# Designing a minibinder against a 4-vinyl reductase domain protein

The target is a 4-vinyl reductase (4VR) domain-containing protein from Chloroflexota; the sequence shown may be one domain of it. Its site is formed mainly by helices and loops and mixes nonpolar, polar and charged side chains.

Target sequence: MKGIIFKLFEEYTENALGREVLTEAKRRCGLEKAIFLATSSYPDEQLFSLVKAVAEVAQKSVDEVLYECGKYAIKPLSEIYSPFFRAESAKDFLKKMDRVHVSMTRSLPDARPPRFTYREPSERELVIVYRSPRRLCTFAKGLIAGVAEYFQEQITVEEKHCMKQGHPACELHLTFGET

Starting binder, 64 residues forming three helices: NDEFKKVLKFMKKEIDEAAKESDNPEDVKIAKKIYDKMVKALKNGDDDEAFIYLMYYIFYLLFF

Computed backbone of the complex, before any changes:
């Protein structure tokens, strides 16, 4: 995980659940003195241990905390990286990510970009398939909900789990509702 | 334009902090490569290409 995910999670926890929840959760994980640098990599299990601790202290499920964090993250990202969010609609924005993935795979192959596949079954639908642990699927659904809120649109998300080359994958079926 | 210029300053700050403080010097290598490509695109006046590299940077931070 990149440190930006940890920073966004800390910010979500403090603002939505309270500083006391964050302080206790970090104590349980031995992260009291941890400083997360946005572009640095940290062990995935370090994040999931912190998420679990926050969920326990706040008396929420892990899935609820991951979803809410994902939804929270869009606003601060849009304030820092505002050109990134230039699009005519939520669907347009998400389709631009497919073009980025293709271009990044060609121009930066040594970066090992994550594998996303996009399908467009109809004008109001998008299917996104991405290799991820089940826990990150819930976070991705949160991000999509945040995108919907940012563009002031309705997006219904149906999650399926599948195996891609022997690995778990998220299959997210998006339906774009009202404009 | 000023919006891309502000984002570049923020990206450089993030990369420089990680280069100075990180235990893993490989952490900044890809981010720095993306940053340099974005700078080159803007110098060439290709805002569409610069936008693509900004999308690479965010995608890299969120999903890697």
């Amino acid at each position: 995980m990149k440190g930006i995910i940890f920073k966004l999670f800390e910010e979500y926890t403090e603002n939505a659940l309270g500083r006391e929840v964050l302080t206790e959760a970090k104590r349980r994980c031995g992260l009291e003195k941890a400083i997360f640098l946005a572009t640095s990599s940290y062990p995935d299990e370090q994040l999931f241990s912190l998420v679990k601790a926050v969920a326990e202290v706040a008396q929420k499920s892990v899935d609820e905390v991951l979803y809410e964090c994902g939804k929270y993250a869009i606003k601060p990202l849009s304030e820092i990286y505002s050109p990134f969010f230039r699009a005519e609609s939520a669907k347009d924005f998400l389709k631009k990510m497919d073009r980025v993935h293709v271009s990044m795979t060609r121009s930066l192959p040594d970066a090992r970009p994550p594998r996303f596949t996009y399908r467009e079954p109809s004008e109001r639908e998008l299917v996104i398939v991405y290799r991820s642990p089940r826990r990150l699927c819930t976070f991705a659904k949160g991000l999509i909900a945040g995108v919907a809120e940012y563009f002031q649109e309705q997006i219904t998300v149906e999650e399926k789990h599948c195996m891609k080359q022997g690995h778990p994958a998220c299959e997210l079926h998006l339906t774009f509702g009202e404009t | 334009n000023d919006e891309f210029k502000k984002v570049l300053k923020f990206m450089k700050k993030e990369i420089d902090e990680a280069a100075k403080e990180s235990d893993n010097p490989e952490d900044v290598k890809i981010a720095k490569k993306i940053y340099d490509k974005m700078v080159k695109a803007l110098k060439n006046g290709d805002d569409d290409e610069a936008f693509i590299y900004l999308m690479y940077y965010i995608f890299y931070l969120l999903f890697f």

Nothing here is measured in the laboratory: structures and outcomes alike are computed. Each variant makes substitutions in the binder and is compared with the parent, the best design so far.

1. The predicted outcome of E14F+D27W+Y56I is a large loss of binding. In helix 1, Phe14 cannot keep glutamate's hydrogen bond to target Tyr81. In helix 2, Trp27 trades hydrogen bonds to target Ser41 for contact with Lys2. In helix 3, Ile56 stays against target Val100, Ser103 and Met104 but loses Leu108 and the bonds to Ser103 and Ser107. Any of the three could be responsible, and the parent is kept.

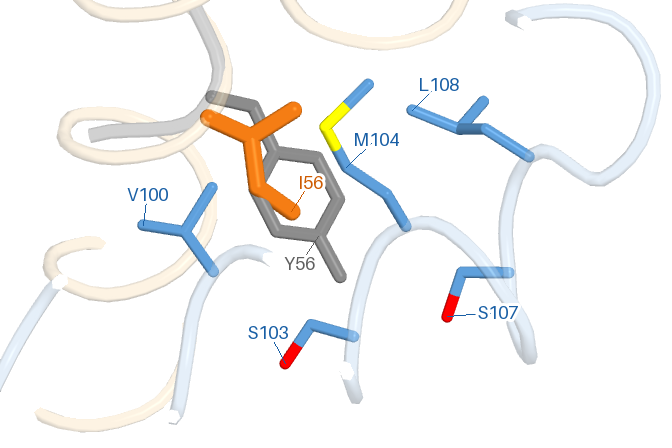
Y56I with target Val100, Ser103, Met104, Ser107 and Leu108, showing the old side chain in gray, the new in orange and the target in blue. Dashes in these pictures mark polar contacts in a single prediction; only those that persist from model to model count as bonds in the text.

2. Should N24S+M55A be adopted, the target is predicted to be held more tightly. Loop residue 24, previously without a steady partner, now hydrogen bonds to the backbone of target Ser41. In helix 3, Ala55 retains methionine's contacts with target Phe84 and Val100 but not Lys96. A better anchored loop or reduced crowding could explain the gain. This variant becomes the parent.

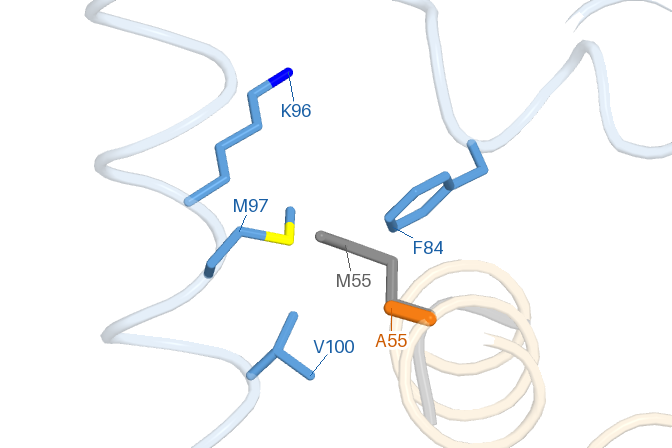
M55A with target Phe84, Lys96, Met97 and Val100.

3. For A18N+D27L+Y53Q, computed affinity is greatly diminished. Asn18 adds hydrogen bonds from helix 1 to target Thr39 and Ser40, while Gln53 in helix 3 gives up only a glancing contact with target Ser107. Leu27 forfeits the salt bridge to target Lys2 and the bonds to Ser41, and binder Ser22 and Ser24 lose their bonds to the target too. Disruption of this polar network plausibly outweighs the additions. The parent stays.

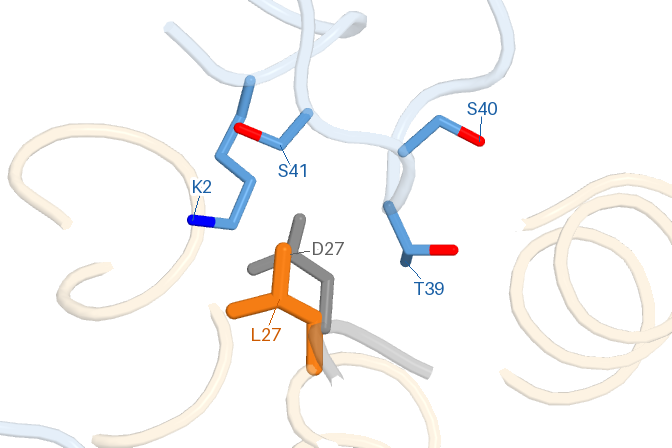
D27L with target Lys2, Thr39, Ser40 and Ser41.

4. For the K13R+E14Q variant, we expect binding on par with the parent's. Neither lysine nor arginine at position 13 in helix 1 steadily touches the target. Gln14, like glutamate, lies against target Ala38 and hydrogen bonds to Tyr81, suggesting that this contact needs no charge. Neither substitution is carried forward.

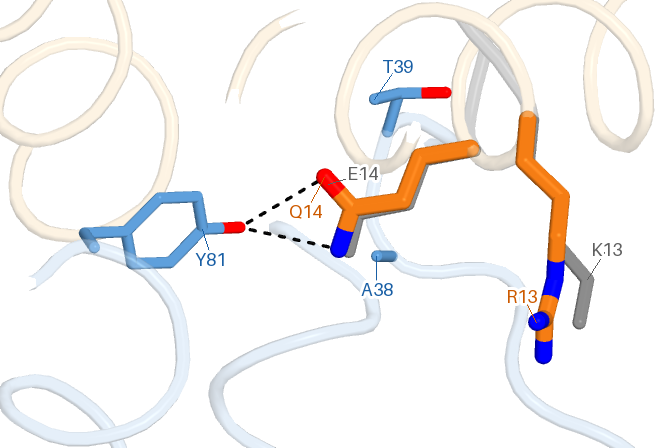
K13R+E14Q with target Ala38, Thr39 and Tyr81.

5. The modelled outcome of E14Q+L62D is a loss of binding. Gln14 again preserves its contacts, which points to position 62 in helix 3. Leucine there rests against target Ile5 and Leu77, whereas aspartate forms salt bridges with target Arg115 and Arg134. These ion pairs apparently do not repay the lost nonpolar packing, and the parent is retained.

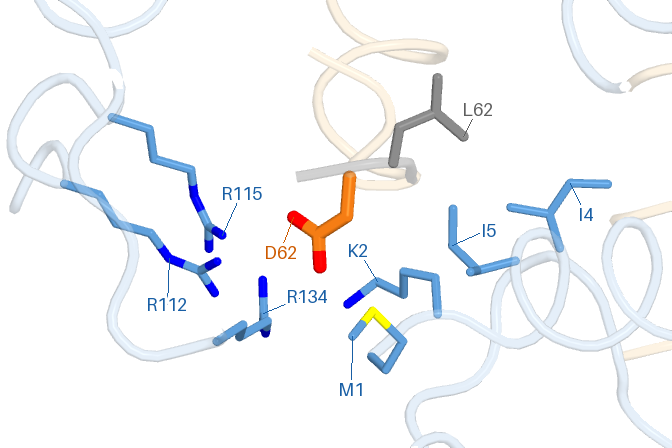
L62D with target Ile4, Ile5, Arg115 and Arg134.

6. With K6R+A18T+L62M, the target is expected to be held more tightly. In helix 1, Arg6 hydrogen bonds to target Ser82 and the Ile80 backbone, where lysine had no lasting contact. Thr18 turns alanine's marginal contact into packing against target Thr39 and Ser40, with a hydrogen bond to Thr39, which also bonds to the backbone of binder Glu14. The longer, flexible Met62 keeps target Ile5 and Leu77 and reaches Leu8 and Phe139. All three may contribute, and all enter the parent.

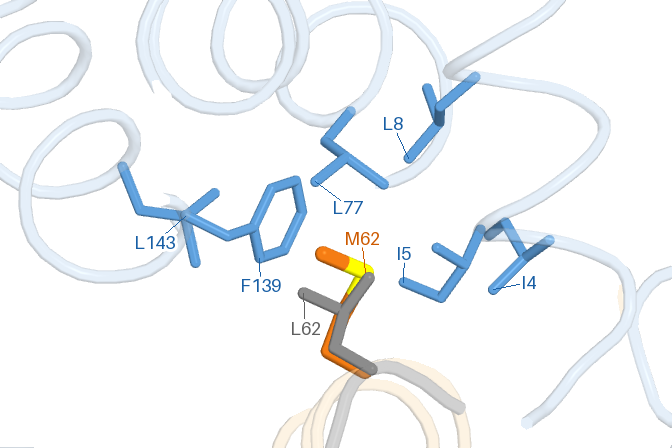
L62M with target Ile5, Leu8, Leu77 and Phe139.

7. With T18F+L54N, predicted affinity falls far below the parent's. Phe18 still meets target Thr39 and Ser40 but lacks threonine's hydrogen bond, and binder Glu14 and Ser22 lose their bonds to that loop. In helix 3, Asn54 only grazes target Pro83 and Phe84, against which leucine was packed. Bulk beside a polar loop and an amide beside nonpolar rings could both be costly. The variant is set aside.

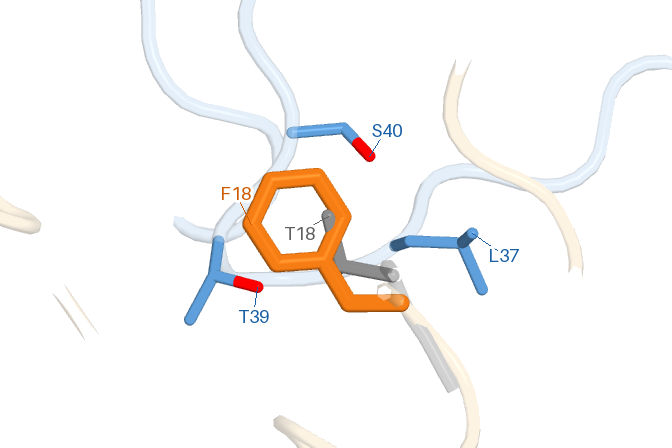
T18F with target Leu37, Thr39 and Ser40.

8. For F4M+Y56M+F64H, we expect binding about equal to the parent's. Met4 in helix 1 preserves the contact with target Pro83. Met56 keeps target Ser103 and Met104 without tyrosine's hydrogen bonds, suggesting that those bonds are dispensable. At the binder's C terminus, His64 exchanges packing against target Met104 and the Ala111 to Pro114 loop for a hydrogen bond to the Ala111 backbone. Opposing effects may cancel, and the parent is unchanged.

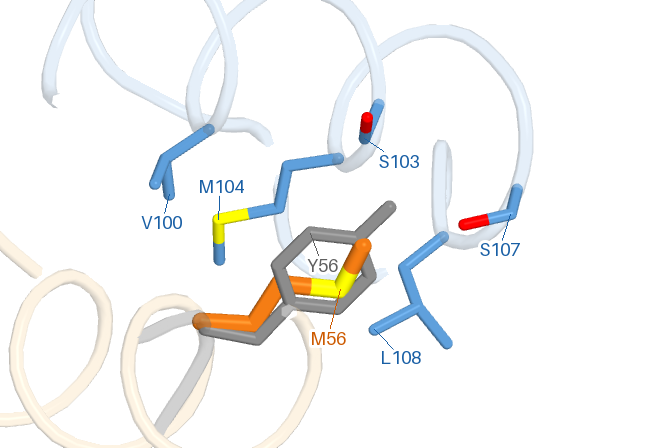
Y56M with target Val100, Ser103, Met104, Ser107 and Leu108.

9. The computed outcome of F4L+I34K+Y56L is a loss of binding. Leu4 still touches target Pro83. In helix 2, Lys34 contacts target Met104 where isoleucine met Leu108, bringing a charge near nonpolar surface. Leu56 retains target Val100, Ser103 and Met104 but loses tyrosine's hydrogen bonds. Since variant 8 tolerates losing those bonds, the lysine or leucine's branched shape is a likelier cause. The parent stays.

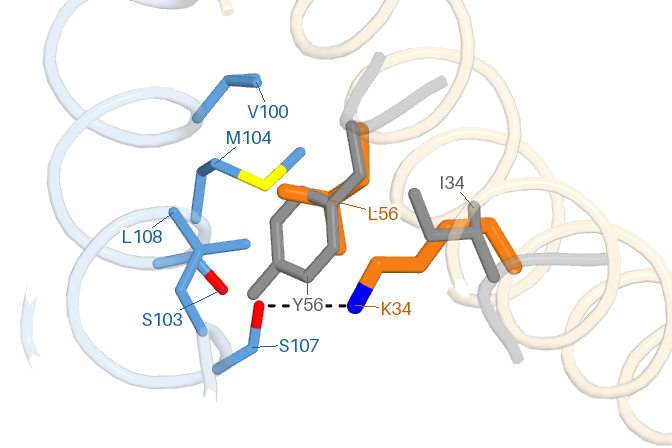
I34K+Y56L with target Val100, Ser103, Met104 and Leu108.

10. Should F10Y+L54Y be adopted, the target is predicted to be held much more weakly. Tyr10 in helix 1 keeps phenylalanine's contacts with target Ile80 and Tyr81. Tyr54 keeps target Pro83 and Phe84 and adds packing and a backbone hydrogen bond at Tyr81. However, binder Phe4 and Val7 lose target Pro83 and Tyr81, respectively, so the larger side chains may displace helix 1. Neither is kept.

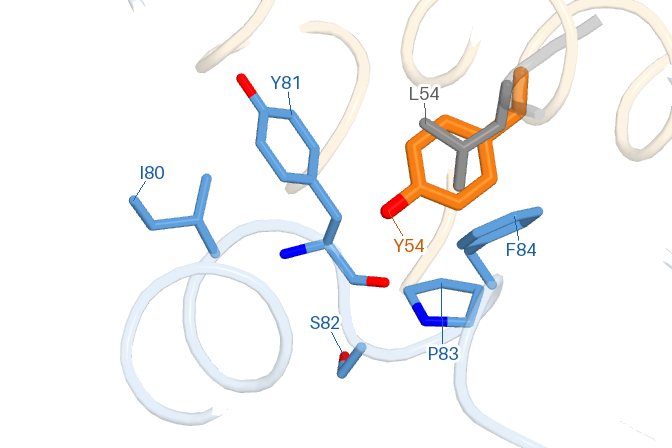
L54Y with target Tyr81, Pro83 and Phe84.

11. For I15L+I30R, modelled affinity is diminished. Leu15 in helix 1 settles against target Thr39, which isoleucine only brushed. In helix 2, Arg30 replaces packing against target Ala111 with a hydrogen bond to the Asp110 backbone. Binder Glu14 and Asp27 each lose a bond, to target Thr39 and Ser41 respectively, so the cost may be indirect. The parent is retained.

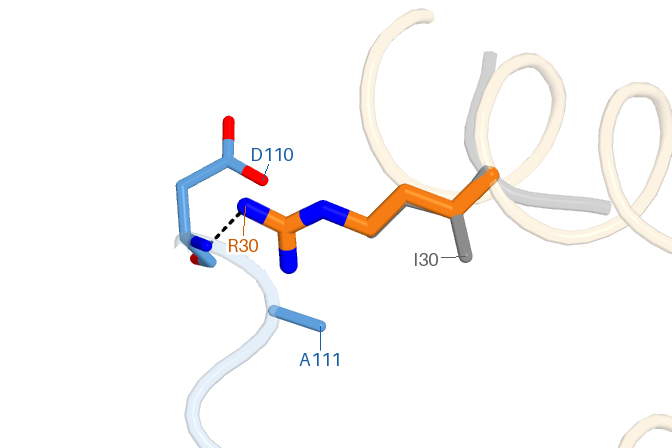
I30R with target Asp110 and Ala111.

12. For the Y56M+I58V+F59D variant, we expect stronger binding than the parent's. All three positions lie in helix 3. Met56 again sheds tyrosine's hydrogen bonds while touching target Ser103 and Met104, and the smaller Val58 preserves contact with target Tyr81 and Phe84. Asp59 keeps target Val100 and Met104, loses Met97 and hydrogen bonds to His101. Satisfying that histidine amid nonpolar neighbours may help, although its effect is not isolated. This variant becomes the parent.

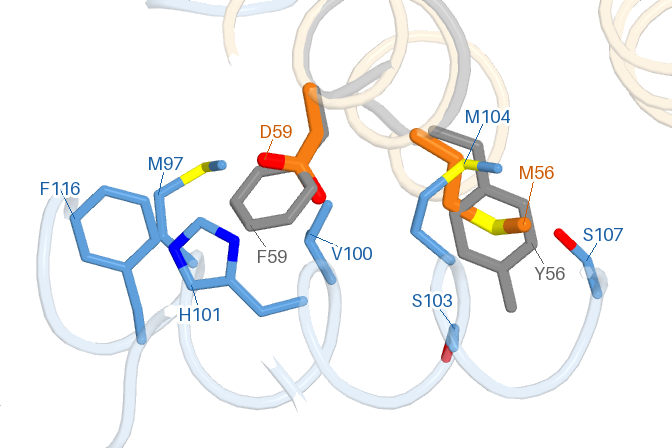
Y56M+F59D with target Met97, Val100, His101, Ser103 and Met104.

13. The predicted outcome of D47Y+Y57F+M62S, all in helix 3, is a large loss of binding. Position 47 has no steady target contact before or after. Phe57 keeps target Tyr81 but loses Thr39. Ser62 is too short and polar to replace methionine against target Ile5, Leu8, Leu77 and Phe139. As in variant 5, vacating this patch is a likely cause, though binder Glu14 also loses its hydrogen bonds. The parent stays.

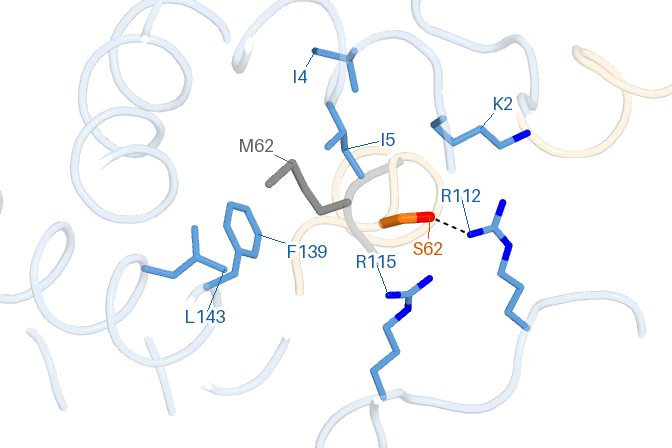
M62S with target Lys2, Ile5, Arg112 and Phe139.

14. With D27H+F63Y+F64Y, the target is expected to be held more weakly. His27 hydrogen bonds to target Lys2 but loses the salt bridge and the bonds to Ser41. At the end of helix 3, Tyr63 keeps target Phe116 and exchanges Leu143 for His101 and Pro114. Tyr64 adds contacts with target Ala111 and Pro113. The change at position 27 echoes variants 1 and 3, although the new hydroxyls may also carry a cost. None is adopted.

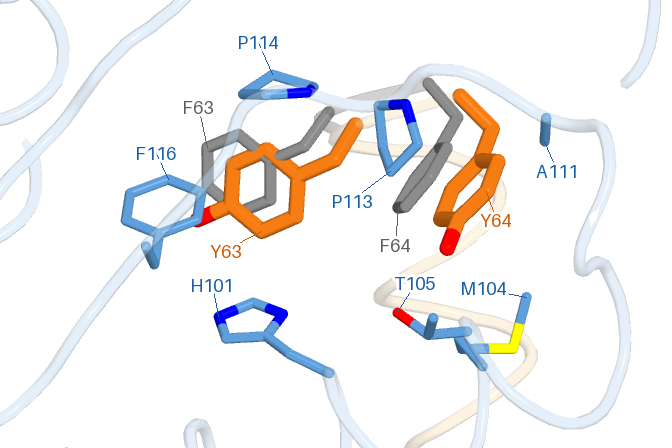
F63Y+F64Y with target His101, Met104, Pro113, Pro114 and Phe116.

15. For E21A+F51I, computed affinity is improved over the parent. Ala21 in helix 1 nearly relinquishes target Leu37, and Ile51 in helix 3 keeps target Pro83 but leaves Phe84 and Lys96. These local losses do not explain the gain. The binder may seat differently, since its Asp59 gains packing against target His101 and its Phe63 against target Pro114. Both substitutions are carried forward.

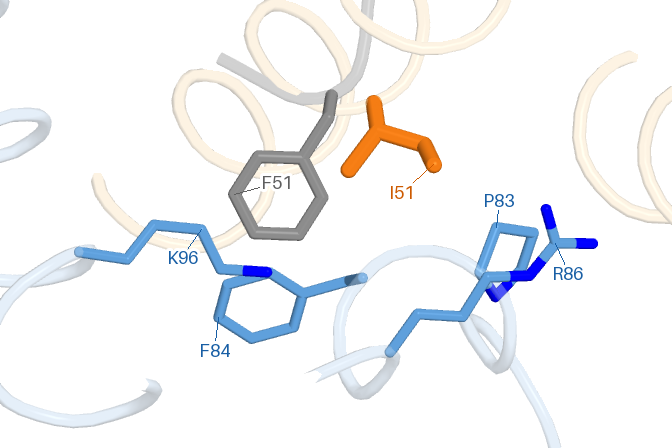
F51I with target Pro83, Phe84, Arg86 and Lys96.

The best design overall is variant 15, which carries K6R+A18T+E21A+N24S+F51I+M55A+Y56M+I58V+F59D+L62M. It is predicted to bind far better than the starting binder, and its interface is modelled with confidence.

Final sequence: NDEFKRVLKFMKKEIDETAKASDSPEDVKIAKKIYDKMVKALKNGDDDEAIIYLAMYVDYLMFF

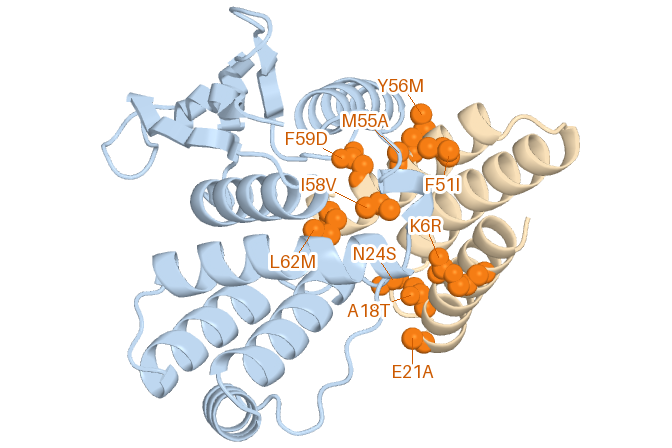
The final complex, with the target in pale blue, the binder in pale orange and side chains that differ from the start as orange spheres.

Because the substitutions come in groups, preferences at single positions remain inferences. The predictions favor a largely nonpolar helix 3: methionine at 62 against target Ile5, Leu8, Leu77 and Phe139; leucine at 54 against target Tyr81, Pro83 and Phe84; and compact side chains at 51, 55 and 58. They accommodate methionine at 56 and aspartate at 59, the latter paired with target His101. Binder Phe63 and Phe64 extend the packing to target Pro113, Pro114 and Phe116.

Around this core, the predictions favor polar partners: aspartate at 27 for target Lys2 and Ser41, small hydroxyl side chains at 18 and 24 for the target's Thr39 to Ser41 loop, glutamate or glutamine at 14 for target Tyr81, and arginine at 6 for target Ser82. They argue against replacing binder Asp27, placing a short polar residue at 62, or putting asparagine or tyrosine at 54, and against new hydrogen bonds or salt bridges that come at the expense of well-fitted contacts elsewhere.